# Nanobody substitutions against an AraC-type DNA-binding protein

Target, an AraC-type DNA-binding protein from Burkholderiales (possibly one domain of it): MANDARLLRIAGALLADPARRWSLQAWADWAGLSSRSLSRRFVAETSLRFTAWTQRVRLLRSLEWLADGQPVTRVALELGYDSVSAFIALFKRERGRTPAAYFGRQAAPVGHSGPKLT

Starting nanobody, numbered sequentially along the chain: QVQLQESGGGLVQAGGSLRLSCAASGNTFRITRSGWYRQAPGKEREFVASISTLRDTEYADSVKGRFTISRDNAKNTVYLQMNSLKPEDTAVYYCAVREAGSGEYPDDYSYWGQGTQVTVSS

The predicted pose of the binder on its target:
């Protein structure tokens, strides 16, 4: 965990609202750092680049929400994806299976008019 | 277009409670987070609390333990229960909502209410 109070503030805010798509500059401005300092300190304290860390947080939160039974469409929207297919592809790449397969949910039958994904 | 209707403000004695409501109408599907901000005279607008449609919450340190944000997704309505009110909570309280894919900085909410006055007397 980061020791710098400003980094802890950023991490806490992202954990509380993982849908945030703020740029590195916006996070730095919000926490009272330069973006260069944020980038360097974040790697030094966490061993991850800031953007890699934020992606891991979003994936972790997606696992929690899906395990809780939240619809894949809502989860994708909350994480800022324009398309459910894009979220499913990312999830499959990172976890090896689609969200439905990973959590054992029944898929709608092929050719059936299933839930609208809008 | 999303339209916000705030209610529940008023005058209350220190130590009292108020409950603010913010009803969203219109094209609400893309709303991902709703929150409350407040602004006292001569001060900058400050964050109070927010809640996602998945019920993740965030609170300003100054209100933790005293204020509770909640939502009714069926009614597209967000509530702020304010307990143990202090004179320093006196402000205009603004409801705000964020749509998916919103901007790159903290206060970039897509729609804002017109505000409701909360006055806490000693």
């Amino acid at each position: 965990m980061a020791n710098d109070a400003r980094l802890l503030r950023i991490a806490g805010a992202l954990l509380a609202d993982p849908a945030r798509r703020w740029s590195l500059q916006a996070w730095a401005d919000w926490a009272g750092l330069s973006s260069r300092s944020l980038s360097r300190r974040f790697v030094a304290e966490t061993s991850l680049r800031f953007t890699a860390w934020t992606q891991r947080v979003r994936l972790l939160r997606s696992l929690e929400w899906l395990a809780d039974g939240q619809p894949v469409t809502r989860v994708a929207l909350e994480l800022g994806y324009d398309s459910v297919s894009a979220f499913i592809a990312l999830f499959k790449r990172e976890r090896g299976r689609t969200p439905a397969a990973y959590f054992g949910r029944q898929a709608a039958p092929v050719g059936h008019s299933g839930p609208k994904l809008t | 277009q999303v339209q916000l209707q705030e209610s529940g403000g008023g005058l209350v004695q220190a130590g009292g409670s108020l409950r603010l409501s913010c009803a969203a109408s219109g094209n609400t599907f893309r709303i991902t987070r709703s929150g409350w901000y407040r602004q006292a005279p001569g001060k900058e607008r400050e964050f109070v609390a927010s809640i996602s449609t998945l019920r993740d919450t965030e609170y300003a340190d100054s209100v933790k333990g005293r204020f509770t944000i909640s939502r009714d997704n069926a009614k597209n309505t967000v509530y702020l229960q304010m307990n143990s009110l202090k004179p320093e909570d006196t402000a205009v309280y603004y409801c705000a909502v964020r749509e998916a894919g919103s901007g790159e900085y903290p206060d970039d909410y897509s729609y804002w209410g017109q505000g409701t006055q909360v006055t806490v007397s000693s």

All structures and binding outcomes described here were computed by a model, not measured.

1. The CDR2 substitution D56T, made with P106A in CDR3, left predicted binding about unchanged from the starting nanobody, which remained the reference. Asp56 had formed a salt bridge with target Arg61 and a hydrogen bond to Trp65, and Pro106 had rested against target Trp22 and Trp30. Both replacements only grazed the target. New contacts, including a hydrogen bond from binder Ser52 to target Glu78, may have compensated.

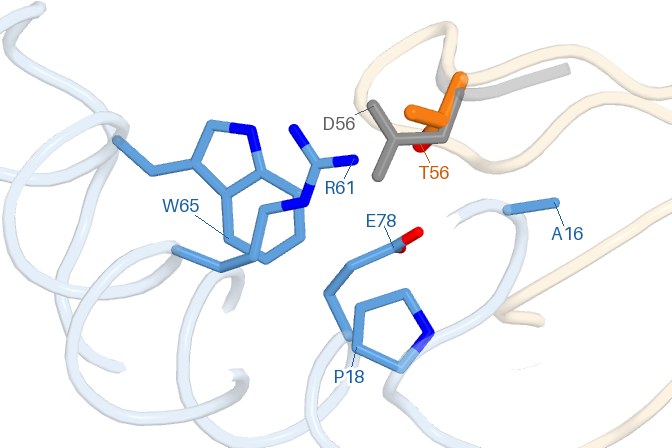
D56T near target Ala16, Arg61 and Trp65, with the old side chain gray, the new one orange and target residues blue. Throughout, dashed lines are the polar contacts of just the one model drawn; the text follows the consensus of the predictions, so the two can differ.

2. D56P ranked worse than the reference. The model could not place this variant reliably, so its contacts were unknown. Proline cannot replace the salt bridge to target Arg61, and it may also have constrained the CDR2 backbone.

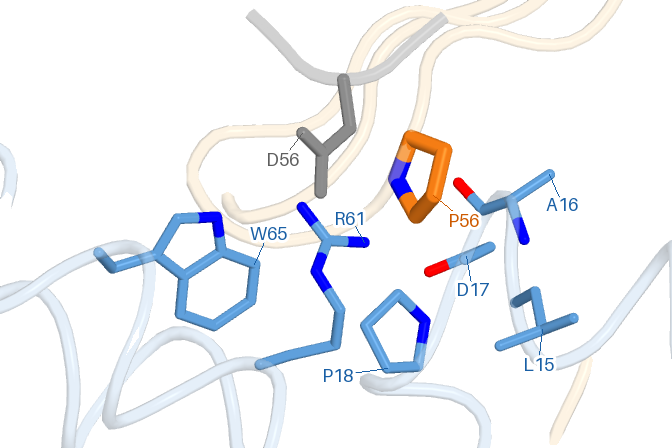
D56P laid onto the reference pose, near target Ala16, Arg61 and Trp65.

3. With D56W, predicted binding was greatly reduced, and no dependable binding geometry emerged. Tryptophan removed the charge that had paired with target Arg61, and its large ring system may not have fitted beside target Trp65.

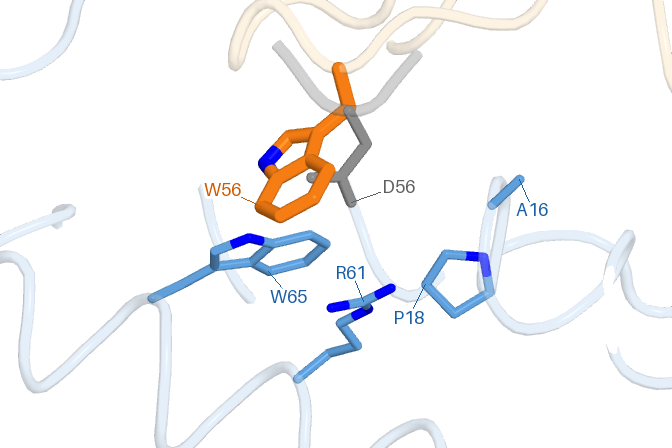
D56W with target Ala16, Pro18, Arg61 and Trp65.

4. P106V was expected to enhance affinity, and this variant became the reference. Valine kept the packing against target Trp22 but not Trp30, and binder Arg98 no longer sat close to the like charge of target Arg20. Valine may have relaxed CDR3 while offering more hydrophobic surface than alanine had.

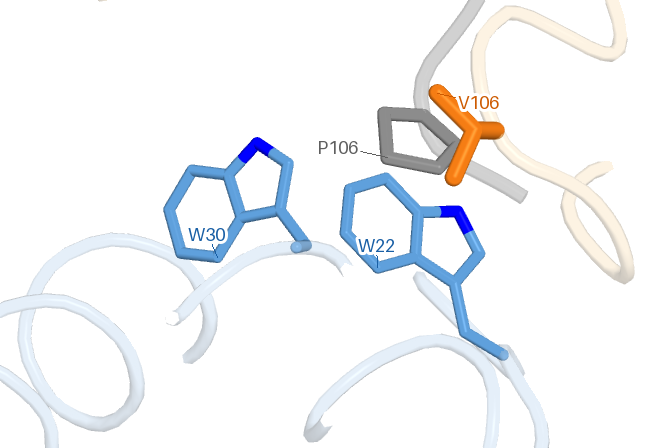
P106V beside target Trp22 and Trp30.

5. E104I in CDR3 ranked level with the reference and was not kept. Glu104 had only skimmed the target, whereas isoleucine lay against target Ala19 and Arg21 and made a backbone hydrogen bond with the latter. Binder Glu58 lost contact with target Ala16, and the added contacts brought no net predicted gain.

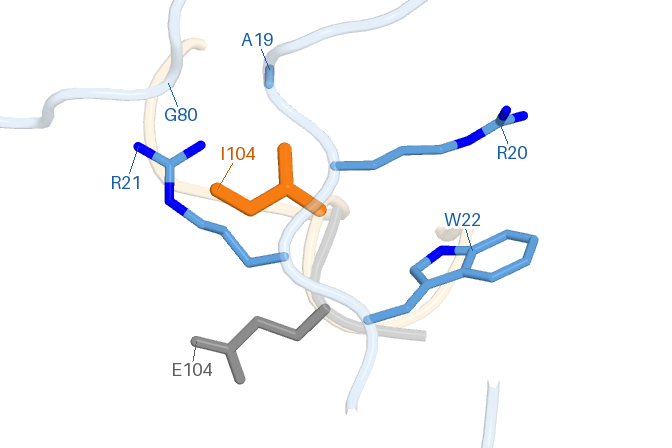
E104I with target Ala19, Arg20, Arg21 and Trp22.

6. G103H made the nanobody less likely to bind, by the model. Gly103 in CDR3 had shared a backbone hydrogen bond with target Arg21, which histidine merely brushed. A side chain here may have prevented the backbones from approaching closely.

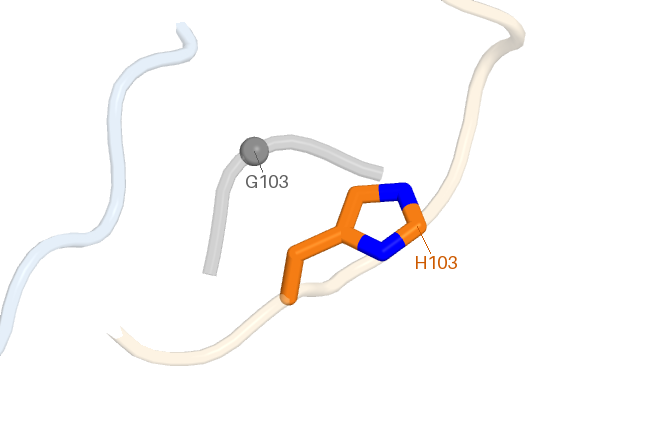
G103H, with the reference binder laid onto the new pose and no target residue near enough to draw.

7. G103D ranked far worse. The backbone bond to target Arg21 disappeared, aspartate found no stable partner, and binder Val106 came away from target Trp22. This suggested that replacing the glycine disturbed the neighboring stretch of CDR3 too.

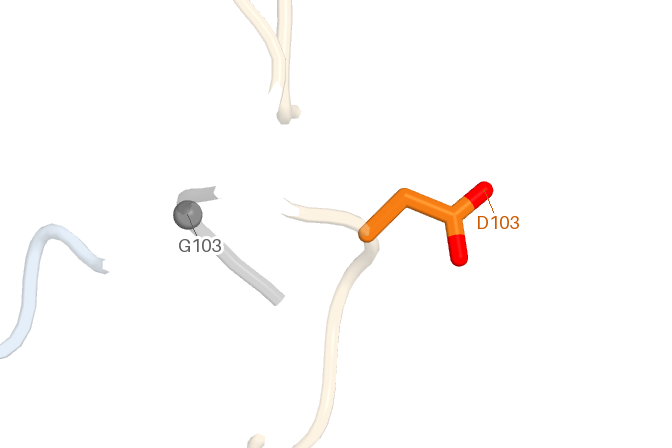
G103D, with the reference binder superimposed on the new pose and no target residue within drawing range.

8. Together, the CDR1 substitutions F29D and R33Y were expected to reduce affinity sharply. Phe29 had lain against target Leu77, while Arg33 had formed a salt bridge with target Asp17 and a hydrogen bond to the Ala16 backbone. The variant could not be positioned with confidence, and the loss of either side chain could have been responsible.

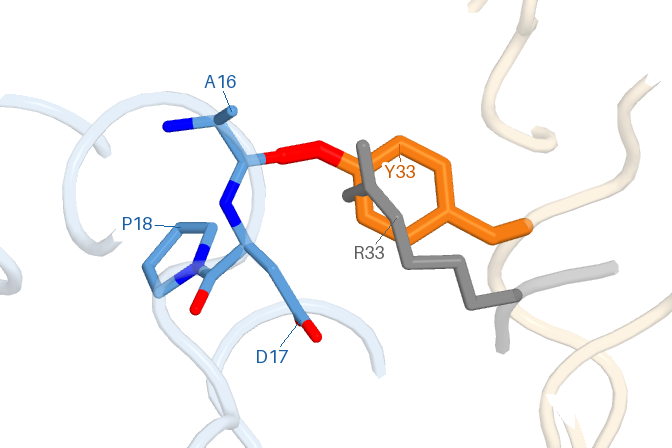
R33Y with target Ala16, Asp17 and Pro18.

9. Combining E58D in CDR2 with S102G in CDR3 greatly reduced predicted binding. Asp58 retained the salt bridge with target Arg20 and the packing against Ala16, and Ser102 had hardly engaged the target. Binder Thr53 lost a backbone hydrogen bond to target Glu78, but the contacts did not explain so large a drop.

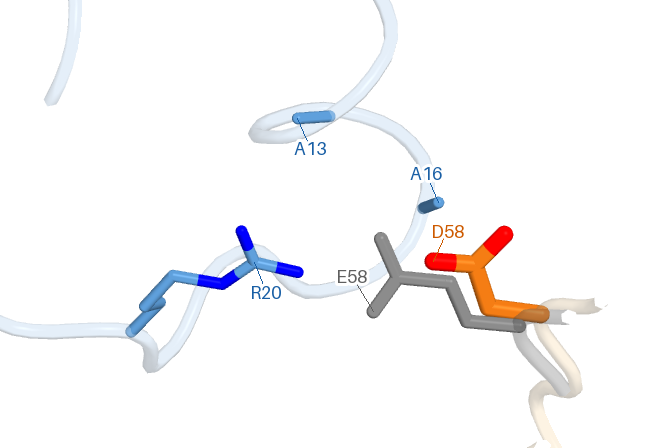
E58D with target Ala13, Ala16 and Arg20.

10. L54F in CDR2 improved predicted binding and was carried forward with P106V as the new reference. Leu54 had nestled among target Trp65, Gln70, Arg74 and Glu78. Phenylalanine kept those contacts and also reached target Val75, so the larger, flat ring probably filled this mostly helical site more completely.

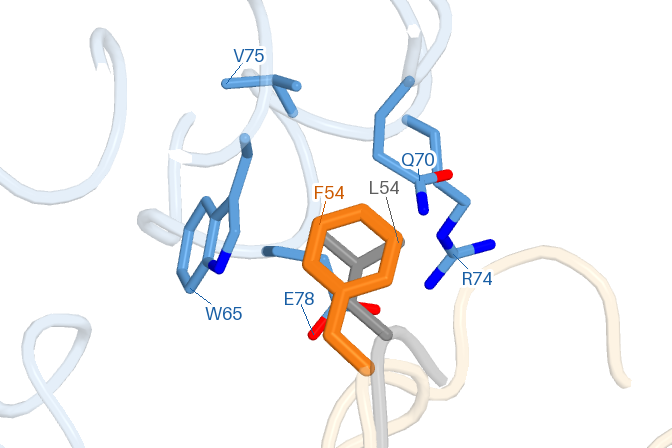
L54F among target Trp65, Gln70, Arg74, Val75 and Glu78.

11. The E104W variant ranked worse. Tryptophan leaned on target Arg21, which glutamate had scarcely reached, but the backbone bond from binder Gly103 to that residue was lost. So was a salt bridge between binder Arg30 and target Asp82. These losses may have outweighed the new packing.

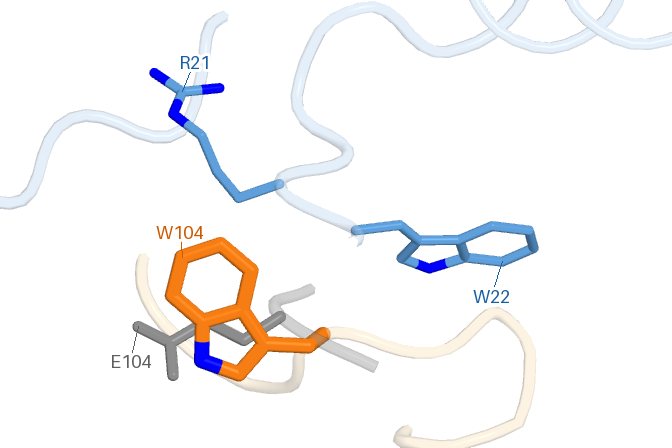
E104W beside target Arg21 and Trp22.

12. D56L combined with E104W ranked better, and both substitutions entered the reference. Leu56 exchanged the salt bridge with target Arg61 for packing against Ala16, Pro18, Arg61 and Trp65, and binder Phe54 gained a backbone hydrogen bond to target Glu78. Because E104W alone had ranked worse, the gain was attributable to adding leucine, at least in this combination. Despite its arginine, this target patch apparently suited a medium-sized hydrophobic side chain.

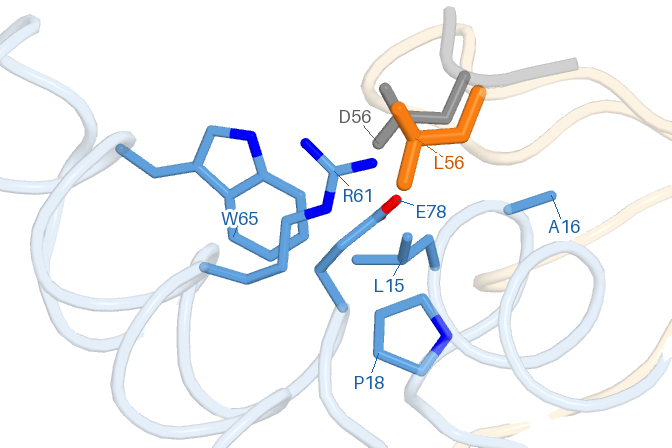
D56L with target Ala16, Pro18, Arg61 and Trp65.

13. With F29W and T32E in CDR1, the model rated the nanobody far less likely to bind and gave no reliable placement. Phe29 and Thr32 had both contacted target Leu77. Extra bulk at position 29 or a negative charge near target Glu78 could have interfered, but the effects were not separated.

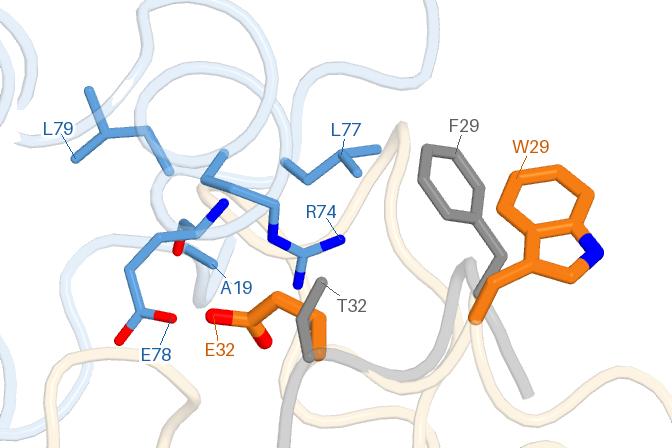
F29W and T32E laid onto the reference pose, near target Arg74, Leu77 and Glu78.

14. Y105E in CDR3 left predicted binding essentially unchanged, and the reference kept its tyrosine. Both residues hydrogen-bonded to target Trp22 through their backbone, which probably explained why such different side chains were tolerated.

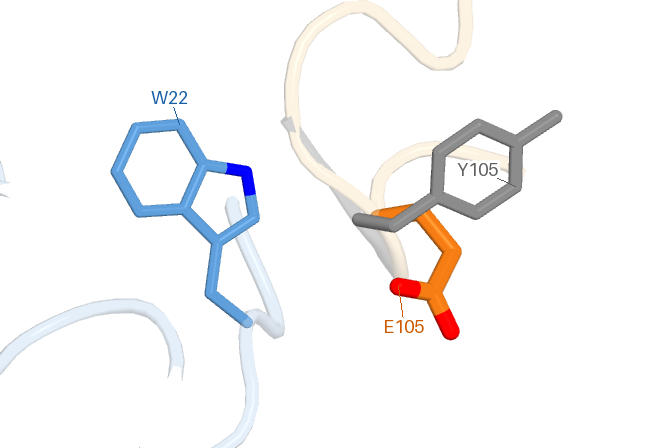
Y105E beside target Trp22.

15. T32S was expected to reduce affinity. Thr32 had sat against target Leu77, whereas serine made only glancing contact, and binder Tyr105 lost its backbone bond to target Trp22. The methyl group of threonine appeared to supply useful packing.

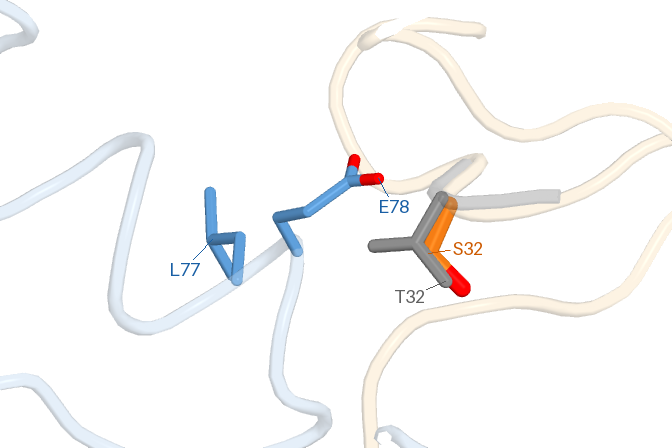
T32S with target Leu77 and Glu78.

16. Predicted binding fell steeply with R33T. Threonine still touched and hydrogen-bonded to target Asp17, but the salt bridge and the bond to the target Ala16 backbone were gone. Contacts also shifted at binder Thr32 and Thr53. A short, neutral side chain seemingly could not replace the reach and charge of arginine.

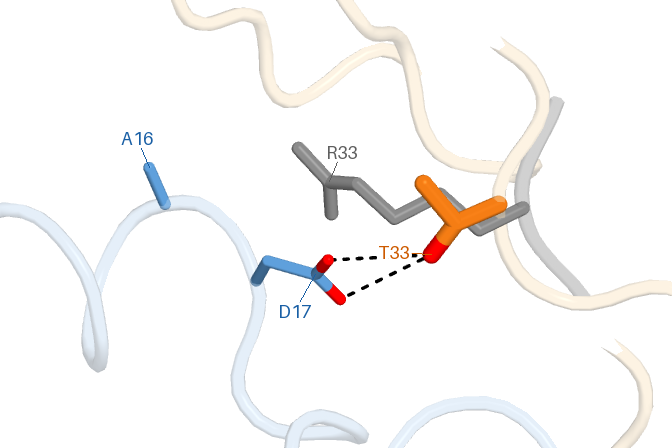
R33T with target Ala16 and Asp17.

17. L56N ranked worse. Leucine's packing gave way to faint contact with target Ala16, Arg61 and Trp65, and binder Phe54 lost its backbone bond to target Glu78. Asparagine is close to leucine in size but polar, which supported a preference for nonpolar surface here.

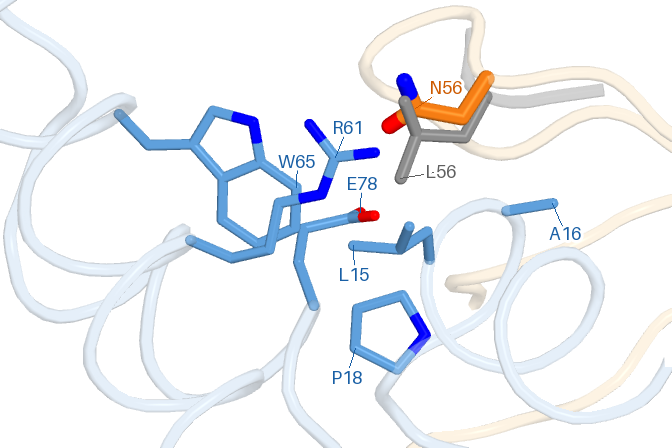
L56N with target Ala16, Pro18, Arg61 and Trp65.

18. G103S reduced predicted binding. The backbone bond to target Arg21 was lost, as were the bond from binder Gly101 to target Gly80 and the contacts of binder Tyr105 and Val106 with target Trp22. Even a small side chain appeared to unsettle the loop.

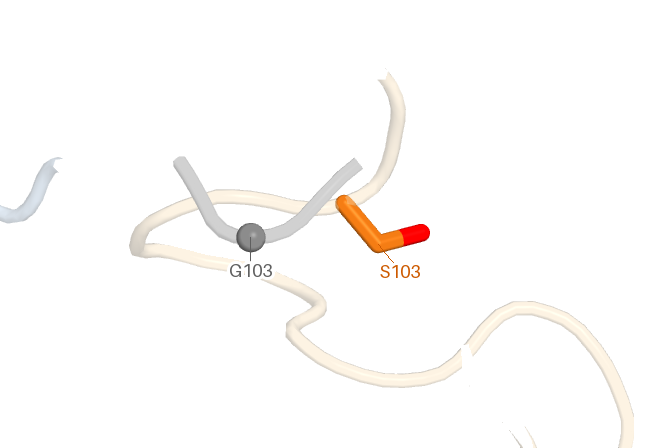
G103S, with the reference binder laid onto the new pose and no target residue close enough to show.

The best design overall was variant 12, which carried L54F, D56L, E104W and P106V. It ranked far better than the starting nanobody, and its interface was predicted with confidence.

Final sequence: QVQLQESGGGLVQAGGSLRLSCAASGNTFRITRSGWYRQAPGKEREFVASISTFRLTEYADSVKGRFTISRDNAKNTVYLQMNSLKPEDTAVYYCAVREAGSGWYVDDYSYWGQGTQVTVSS

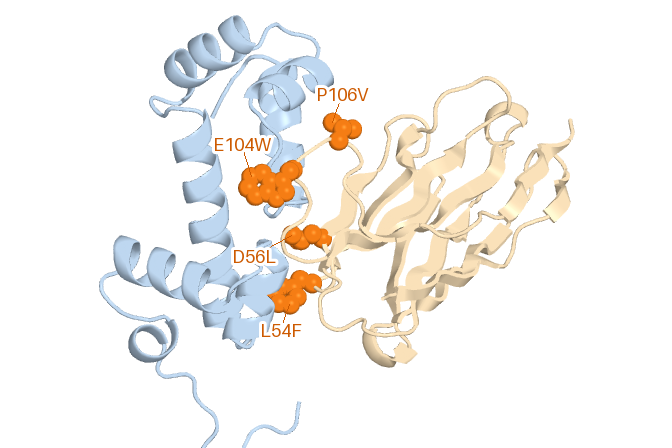
The whole final complex, with the target pale blue, the binder pale orange and side chains that differ from the start as orange spheres.

Against this target, the predictions favored well-fitted hydrophobic side chains in CDR2: an aromatic ring at binder position 54, against target Trp65 and Val75, and leucine at 56, against target Ala16, Pro18, Arg61 and Trp65. In CDR1 they favored keeping the long, positive Arg33 opposite target Asp17 and the branched Thr32 against target Leu77, which binder Phe29 also contacted. The final model included further polar links that were not tested individually, from binder Ser52 and Thr53 to target Glu78, binder Glu58 to target Arg20, and binder Arg98 to target Asp17.

In CDR3, the predictions favored glycine at 103 for backbone pairing with target Arg21, and valine at 106 against target Trp22. Position 105 tolerated glutamate, and added packing at 104 gave no benefit on its own. The model disfavored every replacement tried for Gly103, as well as proline, tryptophan or asparagine at 56, serine at 32 and threonine at 33. It also strongly disfavored the pairs F29D with R33Y, F29W with T32E, and E58D with S102G.